# Editing a nanobody against a MaoC-like domain

The target is a MaoC-like domain-containing protein from Aneurinibacillus.

Target sequence: MQVGTELPPLEKPPITRMQLIKFAGASGDFNPIHTVESVAQEAALGGVIAHGMLIMGFAGQALATWVPRASIKKFGVRFSAITRPGDQITVRGQLTAKEETDEGTFIKIKLQAVDQKGEVKVKGMCEALLPRA

Starting nanobody, numbered sequentially along the chain: QVQLQESGGGLEQPGGSLRLSCATSGVTSITGAMGWYRQAPGKQRELVATFINGSIIKYADFVEGRFTISRDNAKNTVYLQMNGLRPEDTAVYYCHALLFNPRELSMWMYWGQGTQVTVSS

Here is the predicted structure of the unmutated complex.
């Protein structure tokens, strides 16, 4: 696998309001902009919005299909657009660096979470150190 | 640039104690999560204990009151005091940080190299 290789994408089903309620419970993030329509409308968000951490979680799930979880040293995301119930997220990734080191193979991955319209919700990167074969 | 360095692992007997330390550098905020995960051979990495937003503490159910997470902000160090150790606690223990930068609207996850804890018998 060489630099520039596109990794297998992760496709998620459309986000549901029940999913956001479950995520609020699991994460402890009970900000009502994610679950209460009237609060989200009053905050001028146009309706409830998904937690940024939920979308980061989708990105992390995709990473775990590309590299062993134990190899991940650094993973970061920038939130670039709001995600809403009904959005269908696809996580795409590309290998951007590969270097052999004394401690193993160091790699960098660039990734994006995009919706069904192609709008980028999250841009991210991962650094991983794979053990020697 | 954030770095996490674990120490304090080792070999212990059942019922014994260890104190793990995670020295942090490059962290100027406690927004997010910081704490400990572990991975035993053949198992998935699992949460042990973590601070959330600097003050809320969450423990995994298997901890059963045996471990205590703490921090020393002056030393930029997070600790895991492990008492009542059992053979099933044998694992590599990883320091973990999930940090939010509100100026950039970015979130960053960091892992340390891990420290081995082995409980005999």
């Amino acid at each position: 696998m060489q630099v520039g290789t596109e990794l297998p994408p992760l496709e998620k089903p459309p986000i549901t309001r029940m999913q956001l309620i479950k995520f609020a419970g699991a994460s402890g993030d009970f900000n009502p902009i994610h679950t209460v329509e009237s609060v989200a409308q009053e905050a001028a968000l146009g309706g409830v919005i998904a937690h940024g951490m939920l979308i980061m979680g989708f990105a992390g799930q995709a990473l775990a299909t590309w590299v062993p979880r134990a190899s991940i040293k650094k993973f970061g995301v920038r939130f670039s657009a709001i995600t809403r119930p009904g959005d269908q997220i696809t996580v795409r990734g590309q290998l951007t660096a590969k270097e052999e080191t004394d401690e193993g193979t160091f790699i960098k991955i660039k990734l994006q979470a995009v919706d069904q319209k192609g709008e980028v919700k999250v841009k991210g990167m991962c650094e991983a150190l794979l053990p020697r074969a | 640039q954030v770095q996490l360095q674990e120490s304090g692992g080792g070999l212990e007997q059942p019922g014994g104690s260890l104190r793990l330390s995670c020295a942090t550098s490059g962290v100027t905020s406690i927004t997010g999560a910081m704490g400990w995960y572990r991975q035993a051979p053949g198992k998935q990495r699992e949460l042990v204990a973590t601070f959330i937003n600097g003050s809320i503490i969450k423990y995994a159910d298997f901890v059963e009151g045996r471990f205590t997470i703490s921090r020393d902000n002056a030393k930029n160090t997070v600790y895991l005091q492990m008492n009542g150790l059992r053979p099933e606690d044998t694992a590599v223990y990883y320091c973990h940080a999930l940090l939010f930068n509100p100026r950039e609207l970015s979130m960053w996850m960091y892992w340390g190299q891990g420290t081995q804890v082995t409980v005999s018998s």

All structures and effects on binding here are computational predictions, not measurements.

## 1. L98F/L105R/S106E

Against the starting design, L98F/L105R/S106E computes as positive for binding and becomes the incumbent. All three CDR3 positions keep their partners: F98 rests on target M53 and M56, R105 pairs backbones with target F79, and E106 lies against target R78. Binder W108 gains target F75, while binder F100 loses F79. An aromatic ring may suit the methionines, and an acid the arginine, but neither effect is isolated.

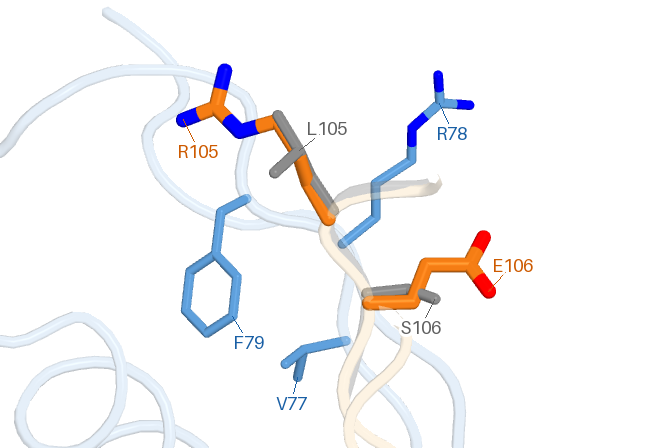
L105R and S106E near target V77, R78 and F79, with old side chains gray, new ones orange and target residues blue. Only one of the repeated predictions is pictured each time, with dashes for its possible hydrogen bonds; a bond that most other predictions lack is treated as absent in the text.

## 2. G32L/Y110L

In the model, G32L/Y110L makes the binder stickier, and both edits carry forward. Position 32, in CDR1, has no steady target contact either way. In CDR3, L110 replaces tyrosine against target K74, so this contact needs no aromatic ring. Framework R45 also approaches target K73, a pairing of like charges. The contacts do not explain the gain.

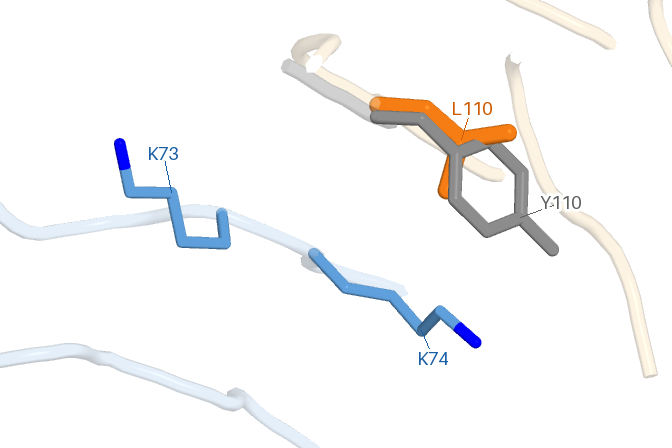
Y110L beside target K73 and K74.

## 3. E106D/M109V

If E106D/M109V is applied, binding is predicted to fall sharply, and the incumbent stays. No reliable complex emerges. In the incumbent, E106 touches target R78, and M109 meets target F75 through both backbone and side chain. Short, branched valine may fit poorly there, though the shortened acid could also contribute.

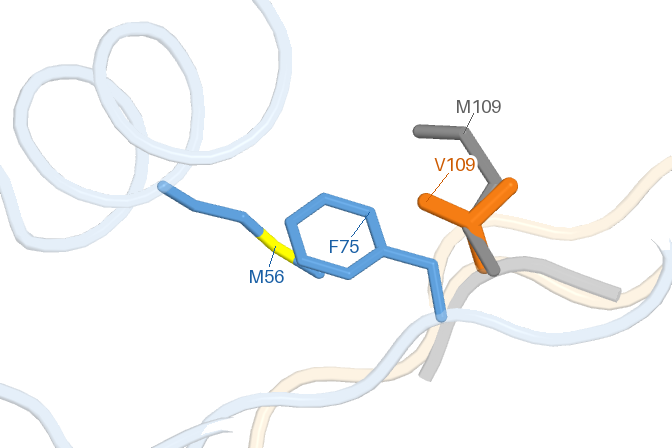
M109V beside target M56 and F75.

## 4. R105G/L110T

Following R105G/L110T, the target is expected to be bound far worse than by the incumbent. The edits are dropped, and the binder's placement is uncertain. Glycine could loosen the backbone that pairs with target F79, while threonine offers target K74 less nonpolar surface than leucine does.

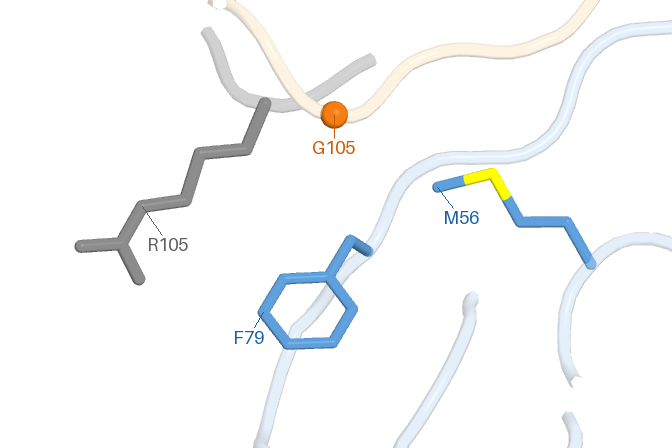
R105G near target M56 and F79.

## 5. M107Y/W108S

M107Y/W108S is predicted to be strongly affinity-lowering and is discarded. It yields no dependable pose. Incumbent M107 nestles among target M53, M56 and F79 and pairs backbones with V77, while W108 covers target K74, F75, G76 and M125. Tyrosine may crowd the first site, and serine cannot supply the second with a broad ring.

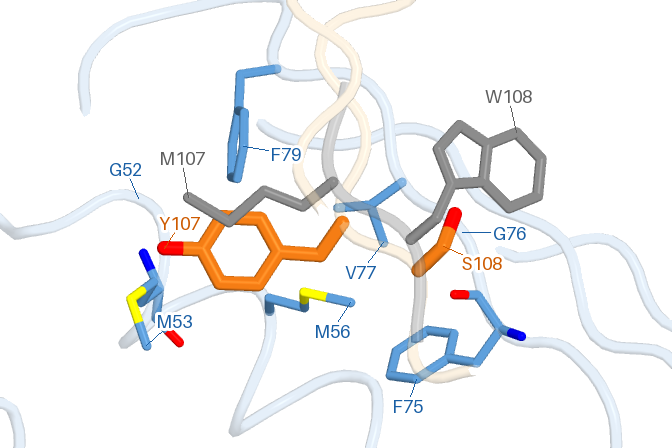
M107Y and W108S laid onto the incumbent's pose, with target G52, M53, M56, F75, G76, V77 and F79.

## 6. N53Y/E106D

Computed against the incumbent, N53Y/E106D is about flat for binding and is not kept. Binder position 53, in CDR2, makes no lasting contact before or after. D106 stays against target R78 and adds a salt bridge, and binder M109 reaches target M56, without a net benefit. Aspartate is tolerated here, which casts suspicion on M109V in candidate 3.

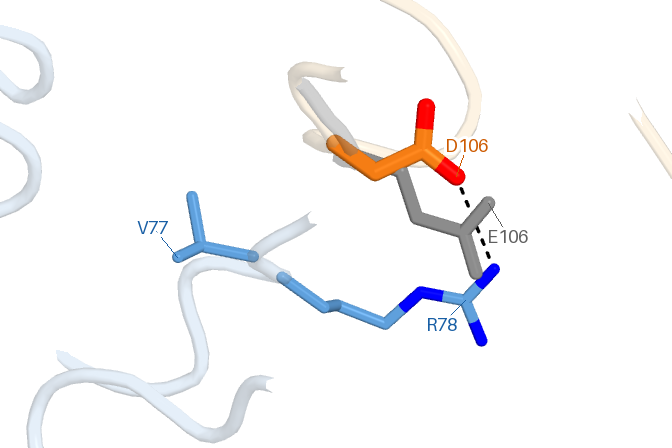
E106D beside target V77 and R78.

## 7. N53I/W108L

N53I/W108L renders the modelled binder much less sticky, so the incumbent stands. The complex cannot be placed with confidence. Binder N53 has no steady contact to lose and has already accepted tyrosine, making W108L the likelier cause. Leucine is hydrophobic but probably too small to span target K74, G76 and M125 as tryptophan does.

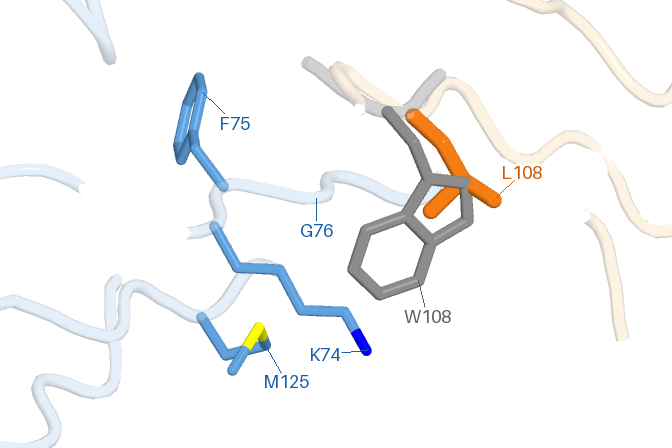
W108L with target K74, F75, G76 and M125.

## 8. N53F/E106M/L110R

With N53F/E106M/L110R applied, predicted binding drops steeply, and nothing carries forward. There is no trustworthy pose to inspect. Alongside the change in CDR2, methionine removes the acid next to target R78, and arginine puts a positive charge where leucine touched target K74. Repulsion at K74 is plausible but unproven.

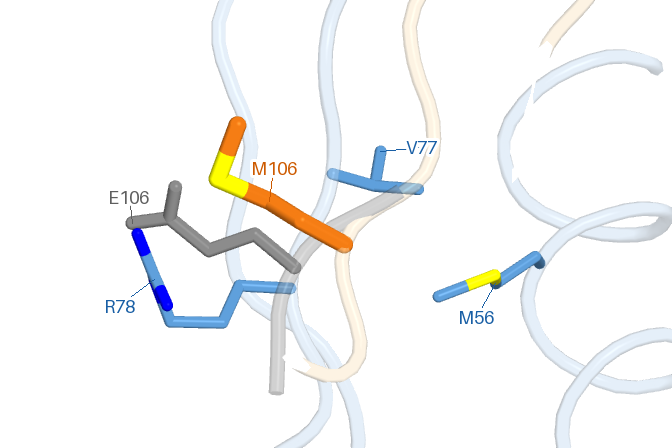
E106M near target M56, V77 and R78.

## 9. R105K/L110K

After R105K/L110K, the model expects far weaker binding, and the incumbent remains. No convincing bound arrangement appears. R105K preserves the charge at a position that meets target F79 through its backbone. L110K is the more drastic edit, again setting a cation beside target K74, and so is the stronger suspect.

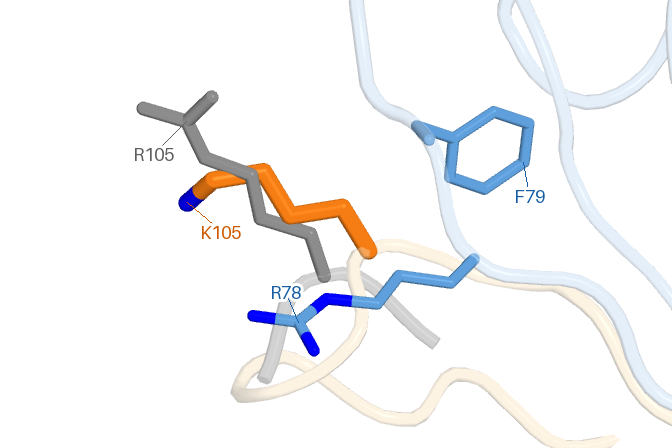
R105K laid onto the incumbent's pose, with target R78 and F79.

## 10. E106F/M109L

E106F/M109L is called affinity-lowering by the model and is set aside. F106 touches target V77 as well as R78, L109 retains both kinds of contact with target F75, and binder R105 now leans on target F79. However, the pose shifts. The new side chains may fit only by displacing the binder, so added contact need not mean a better fit.

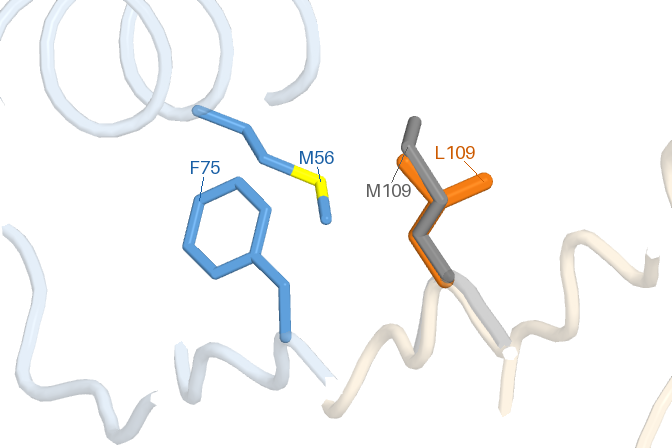
M109L beside target M56 and F75.

## 11. S29G/E106T

S29G/E106T computes as positive for binding and becomes the incumbent. Position 29, in CDR1, has no steady contact with either residue. T106 still lies against target R78, so that contact needs no negative charge. Binder R105 settles onto target F79 and M109 onto target M56, while W108 loses target F75. Threonine's preference for extended backbones may help, though S29G could share the credit.

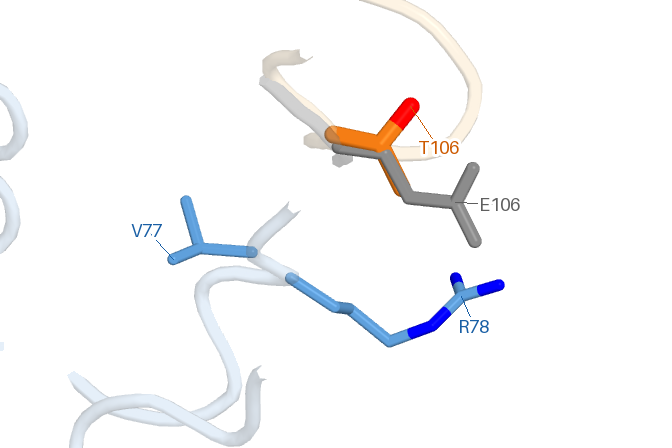
E106T beside target V77 and R78.

## 12. R105L/M107S

R105L/M107S leaves the modelled binder about as sticky as before, and the incumbent is retained. L105 keeps its backbone bond to target F79 but no longer rests against that residue. S107, although small, preserves the contacts with target M53, M56 and F79 and the backbone bond to V77. Binder F100 gains M53 and F79, perhaps compensating for the lost bulk.

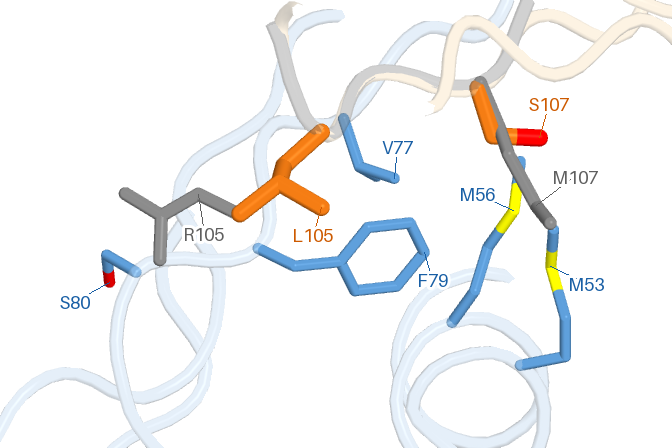
M107S and R105L with target M53, M56, V77, F79 and S80.

## 13. E104R/T106E/M109Q

If E104R/T106E/M109Q is applied, binding is expected to go far down, so it is rejected. No pose is well supported. Incumbent E104 only grazes target R78, but arginine here would bring like charges together. T106E restores a previously tolerated residue, while M109Q makes the side chain against target M56 and F75 polar. Their effects cannot be separated.

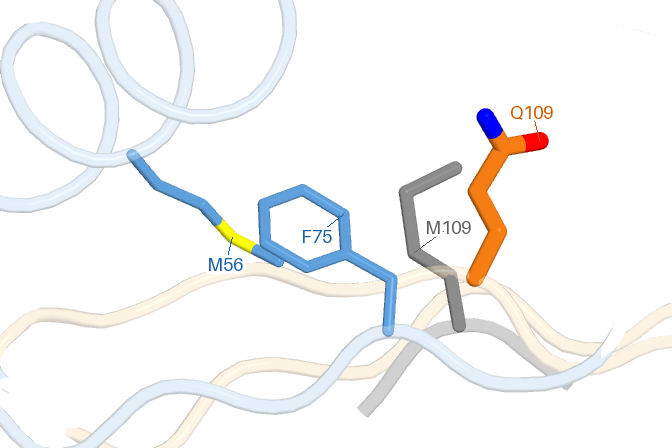
M109Q laid onto the incumbent's pose, with target M56 and F75.

## 14. A33K/M109Q

Following A33K/M109Q, the target is predicted to be bound better, and this candidate becomes the incumbent. Position 33, in CDR1, has no steady target contact before or after. Q109 keeps its backbone bond to target F75 but gives up methionine's packing against M56 and F75, so the contacts leave the gain unexplained. Glutamine's acceptance here points toward E104R in candidate 13, although K33 could be compensating.

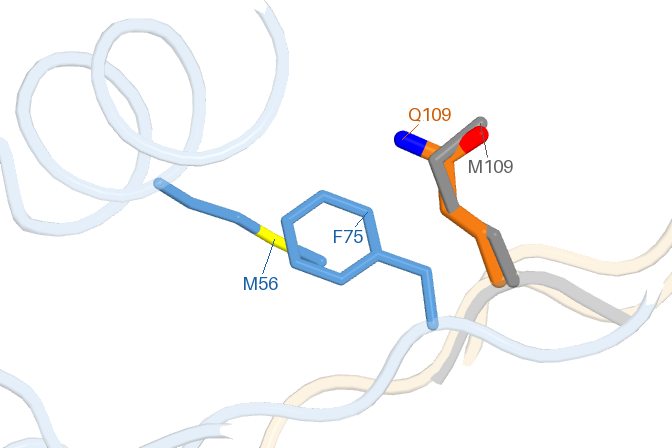
M109Q beside target M56 and F75.

## 15. F98N/R105K

F98N/R105K is predicted to be roughly affinity-preserving and is not adopted. N98 loses contact with target M53 and M56. K105 keeps the backbone pairing with target F79 but lacks arginine's packing and additional hydrogen bond there. Binder Q109 now touches target M56 and F75, possibly offsetting these losses. Lysine's tolerance at 105 further implicates L110K in candidate 9.

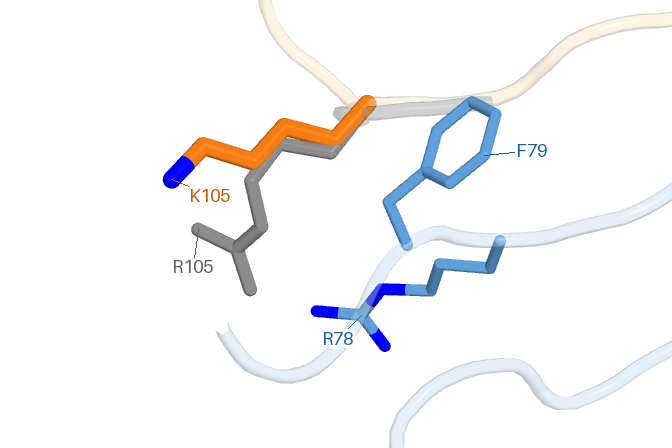
R105K beside target R78 and F79.

## What the predictions favor

The best design is candidate 14, carrying S29G/G32L/A33K/L98F/L105R/S106T/M109Q/Y110L. It has a confidently modelled interface and is predicted to bind far better than the starting nanobody.

Final sequence: QVQLQESGGGLEQPGGSLRLSCATSGVTGITLKMGWYRQAPGKQRELVATFINGSIIKYADFVEGRFTISRDNAKNTVYLQMNGLRPEDTAVYYCHAFLFNPRERTMWQLWGQGTQVTVSS

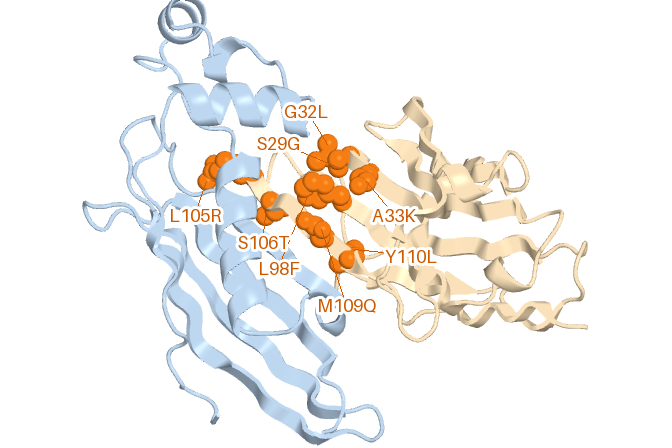
The final complex, with the target pale blue, the binder pale orange and side chains that differ from the start as orange spheres.

The predictions favor an extended CDR3 running along the target's K73–F79 strand. Binder positions 105, 107, 109 and 111 pair backbones with target F79, V77, F75 and K73, respectively. The framework adds hydrogen bonds from V2 to target K74 and from R45 to target A70.

Among side chains, the model favors tryptophan at 108, covering target K74, G76 and M125, and leucine or tyrosine at 110, against K74. F98 and M107 cover the target's helical M53 and M56, although smaller polar residues are tolerated at each in combination with other edits. Position 105 accepts arginine, lysine or leucine, and 109 accepts methionine or glutamine. Small or acidic residues suit 106, beside target R78, where a salt bridge brings no evident advantage. The retained CDR1 edits have no clear role in the contacts.

The predictions argue against shrinking W108, placing positive charge at 104 or 110, and using bulky hydrophobes at 106. G105, Y107, V109, L109 and T110 also appear only in candidates with weaker predicted binding. Every candidate combines edits, so each of these warnings remains an inference.